A tryptophan, with its broad double ring, is the most distinctive residue at this site on the twitching motility protein PilT from Cytophagia. The binder is a 94-residue miniprotein.

Target sequence: MLPILVDSSVWIAFINNQESRETTLLTDLLTEENTICTCPLIFQEVLDGIADNRDFERIKKNLETFDLLYAEPFTAAIEAANIYRLLRKNGVPMRKSNDCLIAYYAIFNNAYVLQKDGSFEQIAKYFPLKLL

Starting binder: MTPEELREELLALVRDFFSQYPGLSDVSEEDVEYFADFLFYVIRESDDDEQFKEYAAEFRAALKEFLKENGLGDVTNFDIAFLLRFLAQIRLRQ

All structures and effects here come from computation, with no experimental measurement. Each step applies one or two swaps to the current lead, the best design so far.

## Step 1: Two alanines

Problem: What does A81G+A88L do in the binder's fourth helix?

Solution: The predicted effect is positive, and both swaps carry forward. Leu88 keeps alanine's contact with target Thr31 and also reaches Glu32, while Gly81 gives up target Phe14. Leucine's reach may explain the gain, but the swaps are not tested separately.

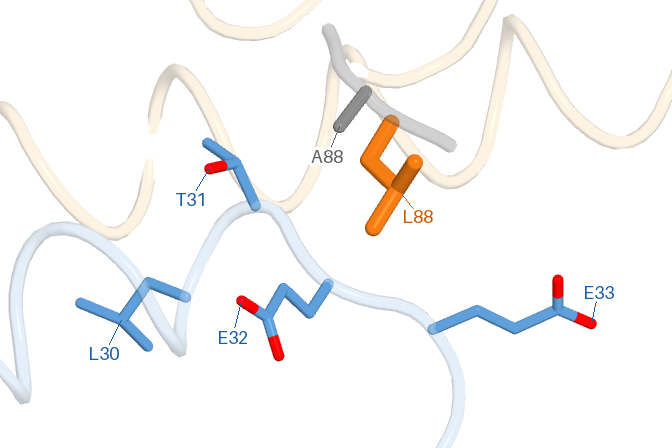
A88L beside target Leu30, Thr31, Glu32 and Glu33, with the old side chain gray, the new one orange and the target's residues blue. Here and below, any dashes link polar atoms that lie close in one sampled model; a bond that most other predictions lack is treated as absent in the text.

## Step 2: Tryptophan at 79

Problem: How does D79W fare in the same helix?

Solution: It has a strongly negative predicted effect and is dropped. Trp79 lies against target Asp55, Arg58 and Ile59, but Asp79's salt bridge to Arg58 is gone. Binder Phe78 also loses target Trp11 and Asn62, suggesting that the bulky ring disturbs its neighbor.

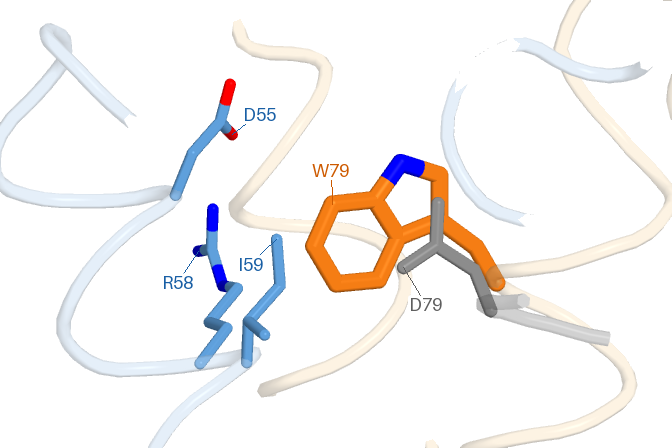
D79W with target Asp55, Arg58 and Ile59.

## Step 3: Positions 77 and 84

Problem: What follows from N77S+L84N, both in helix 4?

Solution: The predicted effect is sharply negative, so the current lead stays. Ser77 keeps asparagine's contacts with target Phe14 and Asn17 and adds a hydrogen bond to the latter. Asn84 rests on target Thr31, which leucine only grazes. These contacts do not explain the drop.

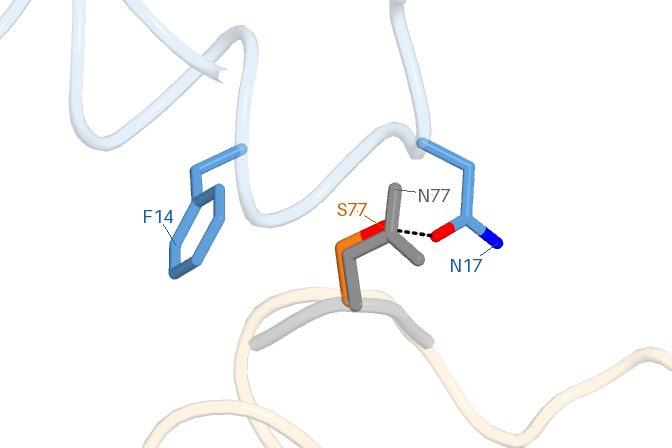
N77S beside target Phe14 and Asn17.

## Step 4: Serine at 79

Problem: What happens with the small, polar swap D79S?

Solution: The prediction is negative, and aspartate stays. Serine makes a hydrogen bond to target Arg58 in place of the salt bridge. Since it adds no bulk, the missing charge is the likely cost.

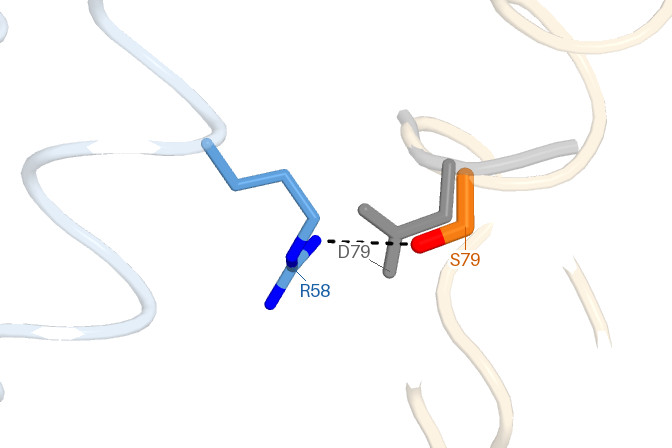
D79S next to target Arg58.

## Step 5: Two charged positions

Problem: How does K53L+D79Y, spanning helices 3 and 4, turn out?

Solution: A large negative effect is predicted, and neither swap is kept. Leu53 touches target Thr31 but lacks lysine's salt bridge to Glu32. Tyr79 hydrogen-bonds to target Asp55 and leans on Arg58 and Ile59, again without a salt bridge. Losing two charge pairs probably outweighs the new contacts.

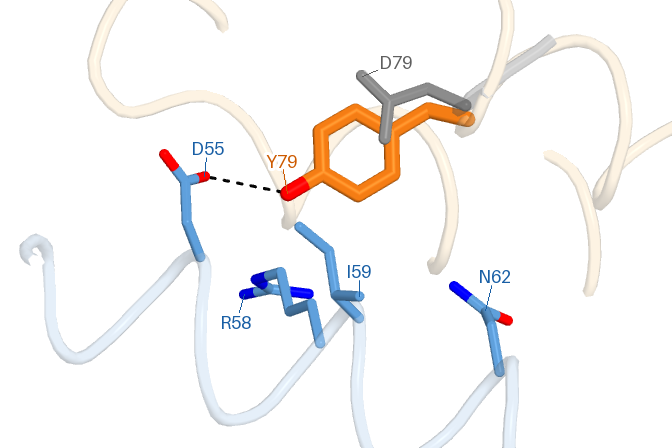
D79Y among target Asp55, Arg58, Ile59 and Asn62.

## Step 6: The start of helix 4

Problem: What comes of the adjacent swaps N77Q+F78L?

Solution: Their predicted effect is negative, leaving the current lead in place. Gln77 retains target Phe14 and Asn17 and adds a hydrogen bond to the Gln18 backbone. Leu78 still meets the target's hydrophobic Trp11, Phe14, Ile15 and Ile59, but misses Asn62 and Leu63. Phenylalanine may fill this patch more completely.

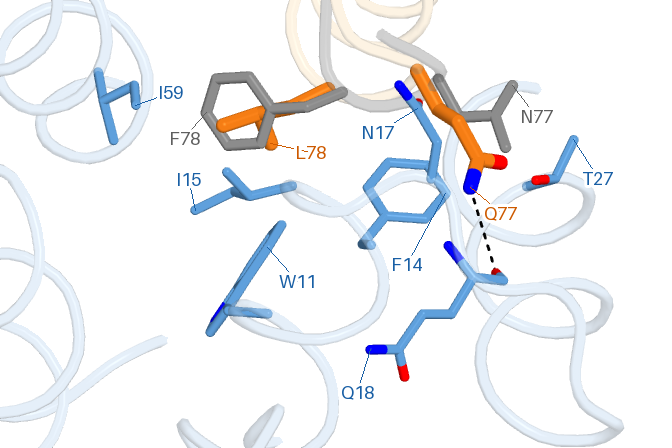
N77Q+F78L with target residues including Trp11, Phe14, Ile15, Asn17, Gln18 and Ile59.

## Step 7: Leucine and glutamine

Problem: What does N77L+L84Q do along helix 4?

Solution: The pair is negative in the prediction and is set aside. Leu77 preserves the contact with target Phe14 and the backbone bond to Asn17, while Gln84 settles against target Thr31. Binder Phe82 loses target Leu30, but the contacts offer no clear cause.

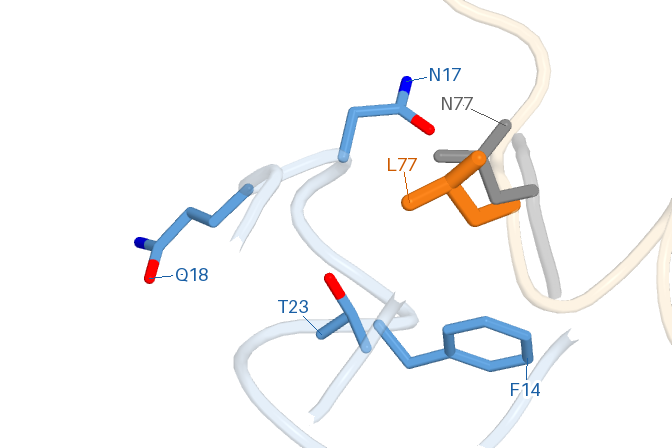
N77L near target Phe14, Asn17, Gln18 and Thr23.

## Step 8: One methyl group

Problem: What is the effect of T76S, in the loop before helix 4?

Solution: It is predicted to be positive, and Ser76 joins the current lead. Threonine rests on target Ile15 and Asn17, whereas serine stays on Ile15 and hydrogen-bonds to its backbone. Binder Val75 and Asn77 each gain a hydrogen bond to target Asn17. Removing the methyl group plausibly lets the loop sit closer.

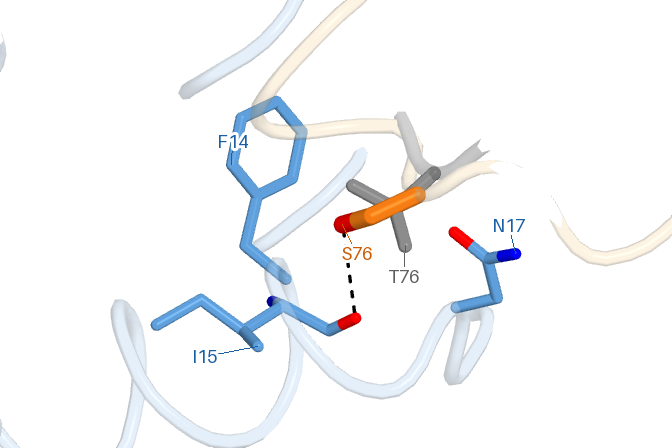
T76S beside target Phe14, Ile15 and Asn17.

## Step 9: Larger side chains

Problem: How does the design respond to F82W+L84R in helix 4?

Solution: The predicted effect is strongly negative, and both swaps are discarded. In the current lead, Phe82 meets target Trp11, Leu30, Asn62 and Phe66, and Leu84 grazes target Thr31. Neither replacement can be placed reliably, so crowding is only a guess.

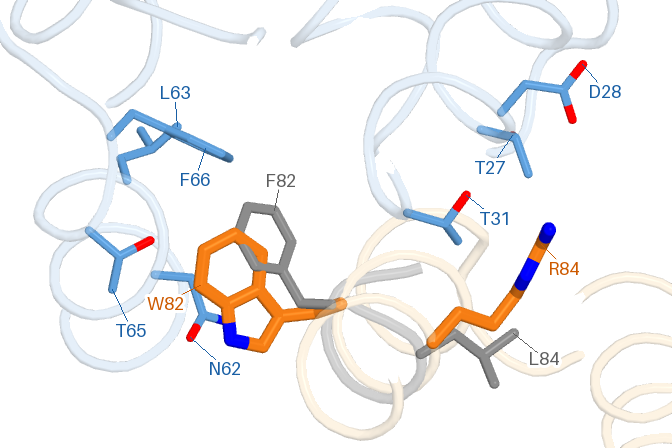
F82W+L84R with target residues including Thr27, Thr31, Asn62 and Phe66.

## Step 10: Valine at 88

Problem: What does L88V change, farther along helix 4?

Solution: The computed effect is negative, so leucine remains. Valine touches target Thr31 but falls short of Glu32, and binder Lys53 also loses its packing against that glutamate. Reach at position 88 appears useful.

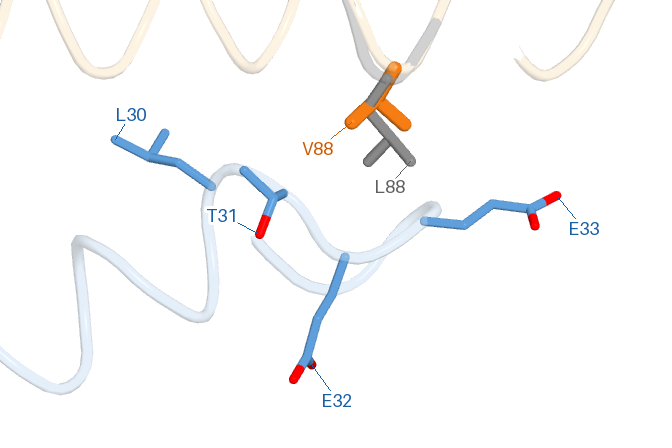
L88V by target Leu30, Thr31, Glu32 and Glu33.

## Step 11: Arginine and glutamine

Problem: What happens when F82R+L88Q makes helix 4 more polar?

Solution: The prediction is heavily negative, and the current lead stands. Arg82 keeps target Asn62 and Phe66 and hydrogen-bonds to Thr65, but leaves Trp11 and Leu30. Gln88 touches the same residues as leucine. Placing a charge beside a hydrophobic surface may be costly.

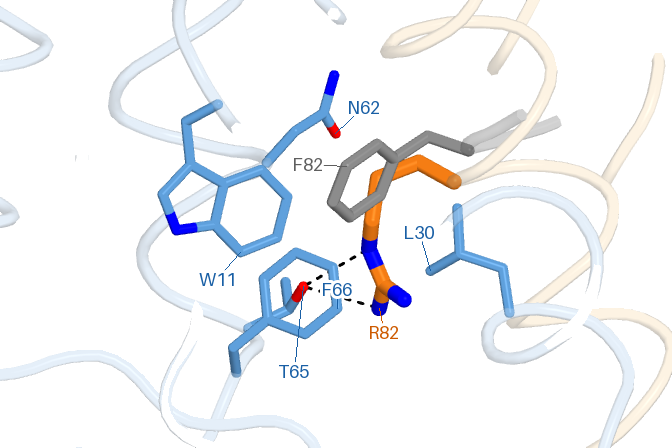
F82R among target Trp11, Leu30, Asn62, Thr65 and Phe66.

## Step 12: Where loop meets helix

Problem: How does S76E+F78L fare?

Solution: Its predicted effect is large and negative, so it is not kept. Glu76 trades serine's bond to the target Ile15 backbone for a salt bridge with Arg58, but approaches the like charge of Asp55. Leu78 again misses target Leu63, and binder Val75 loses its bond to target Asn17. Repulsion and looser packing could both contribute.

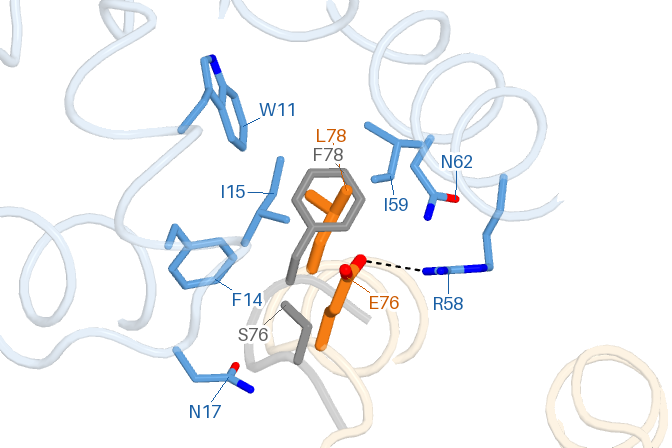
S76E+F78L with target residues including Trp11, Phe14, Ile15, Asn17 and Arg58.

## Step 13: Positions 52 and 75

Problem: What results from F52M+V75T, in helix 3 and the loop before helix 4?

Solution: A strongly negative predicted effect leaves the current lead unchanged. Met52 loses phenylalanine's faint contact with target Thr31, and Thr75 lacks valine's backbone bond to target Asn17. Threonine has the same backbone atoms, so the loop has probably shifted.

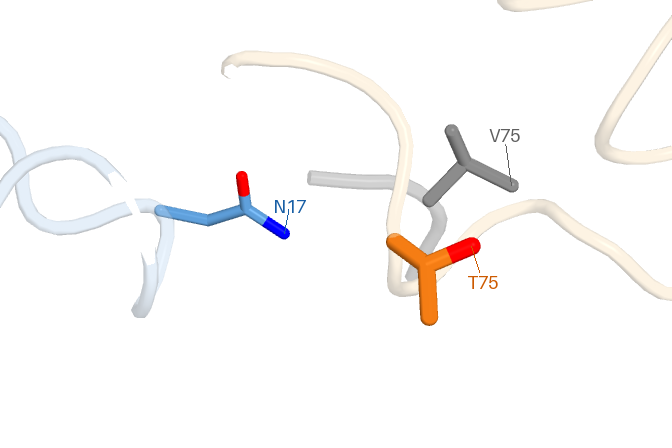
V75T next to target Asn17.

## Step 14: Helix 1

Problem: What does S19N do in the binder's first helix?

Solution: The predicted effect is about neutral, and serine stays. Either residue only brushes target Arg54, which is consistent with a position at the edge of the interface.

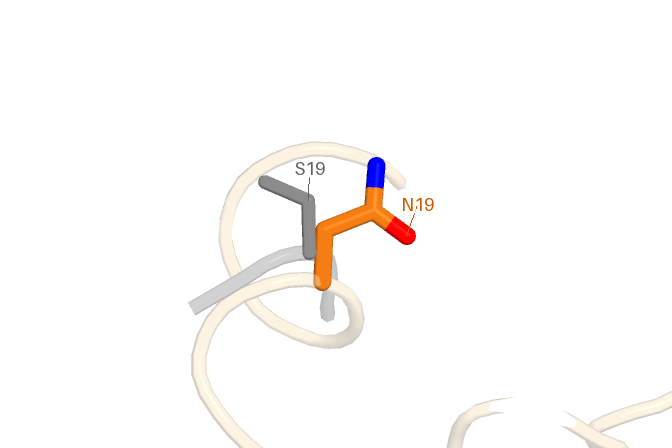
S19N, with no target residue near enough to draw.

## Step 15: Smaller side chains

Problem: How does F82L+L88T play out in helix 4?

Solution: Essentially no change is predicted, and the pair is not adopted. Leu82 keeps target Asn62 and Phe66 but loses Trp11 and Leu30, while Thr88 keeps only target Thr31. New contacts may compensate: binder Tyr21 meets target Arg58, and binder Phe86 meets target Thr65.

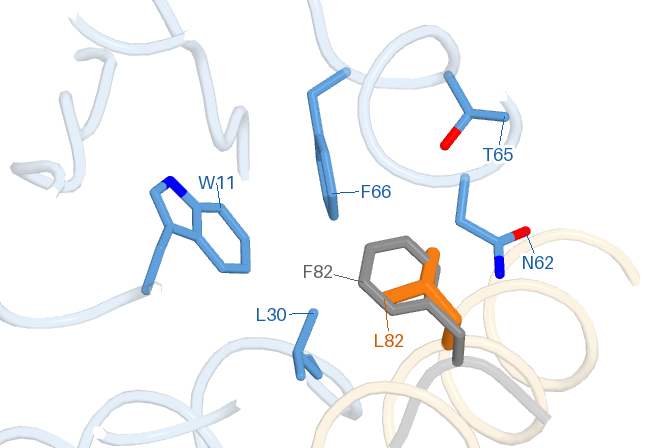
F82L with target Trp11, Leu30, Asn62, Thr65 and Phe66.

## Step 16: Two aromatic positions

Problem: What comes of Y21I+F82V, in the loop after helix 1 and in helix 4?

Solution: The predicted effect is positive, and both swaps enter the current lead. Ile21 gives up tyrosine's light touch on target Arg54 and Arg58, and Val82 retains only target Asn62 and Phe66. Meanwhile, binder Arg85 leaves target Phe66 and gains hydrogen bonds to the backbones of Leu29, Glu32 and Asn34. These bonds may help, though they also appear in step 6, and neither swap can be credited alone.

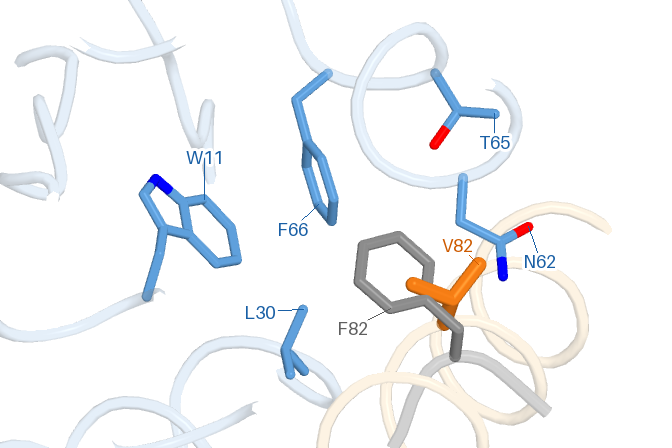
F82V beside target Trp11, Leu30, Asn62, Thr65 and Phe66.

## Step 17: Proline at 88

Problem: What does L88P do in helix 4?

Solution: The prediction is strongly negative, and leucine is retained. Proline still touches target Thr31 and Glu32, but binder Arg85 loses its bonds to the backbones of target Leu29 and Leu30. Lacking an amide hydrogen, proline probably distorts the helix.

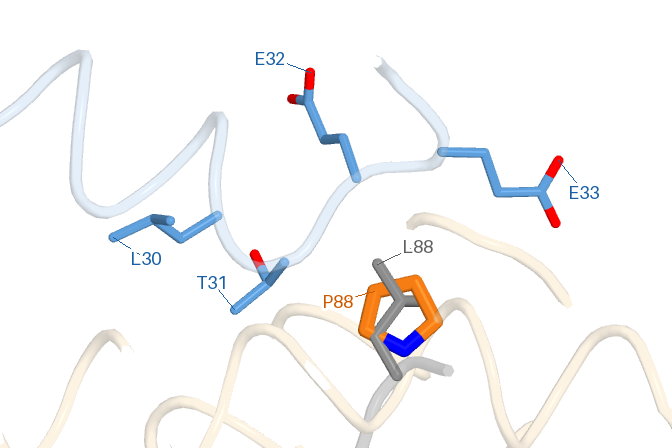
L88P near target Leu30, Thr31, Glu32 and Glu33.

## The resulting design

The best design comes from step 16 and carries Y21I+T76S+A81G+F82V+A88L. It ranks far above the start, and its interface is predicted with confidence.

Final binder: MTPEELREELLALVRDFFSQIPGLSDVSEEDVEYFADFLFYVIRESDDDEQFKEYAAEFRAALKEFLKENGLGDVSNFDIGVLLRFLLQIRLRQ

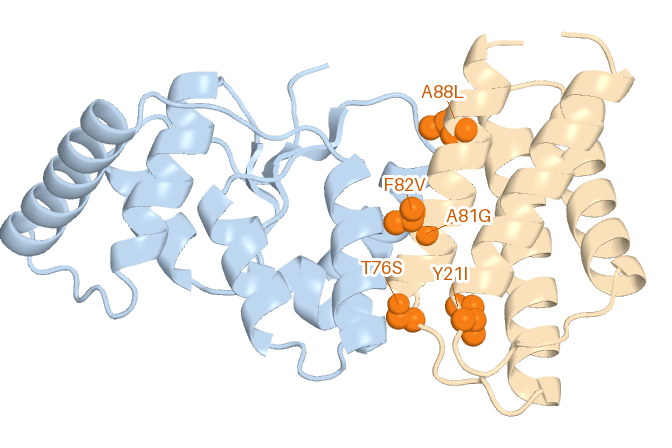
The whole final complex, with the target pale blue, the binder pale orange and side chains that differ from the start as orange spheres.

## What does this target want?

The predictions favor an interface carried by binder helix 4. Position 78 suits a phenylalanine, spread over the hydrophobic patch around target Trp11 and Phe14. Position 79 suits an aspartate paired with target Arg58, and position 88 a leucine reaching target Thr31 and Glu32. At position 82, a modest hydrophobic side chain appears sufficient.

Around this core, the favored design has a small serine at 76, hydrogen bonds from Val75 and Asn77 to target Asn17, and a salt bridge from Lys53 to target Glu32. Its Arg85 bonds to the target backbone at Leu29, Leu30, Glu32 and Asn34.

The predictions argue against removing the charge at 79 and against valine or proline at 88. Leucine at 78, glutamate at 76, tryptophan or arginine at 82, and the replacements tried at 52, 53, 75, 77 and 84 also look unfavorable, though that evidence comes only from paired swaps.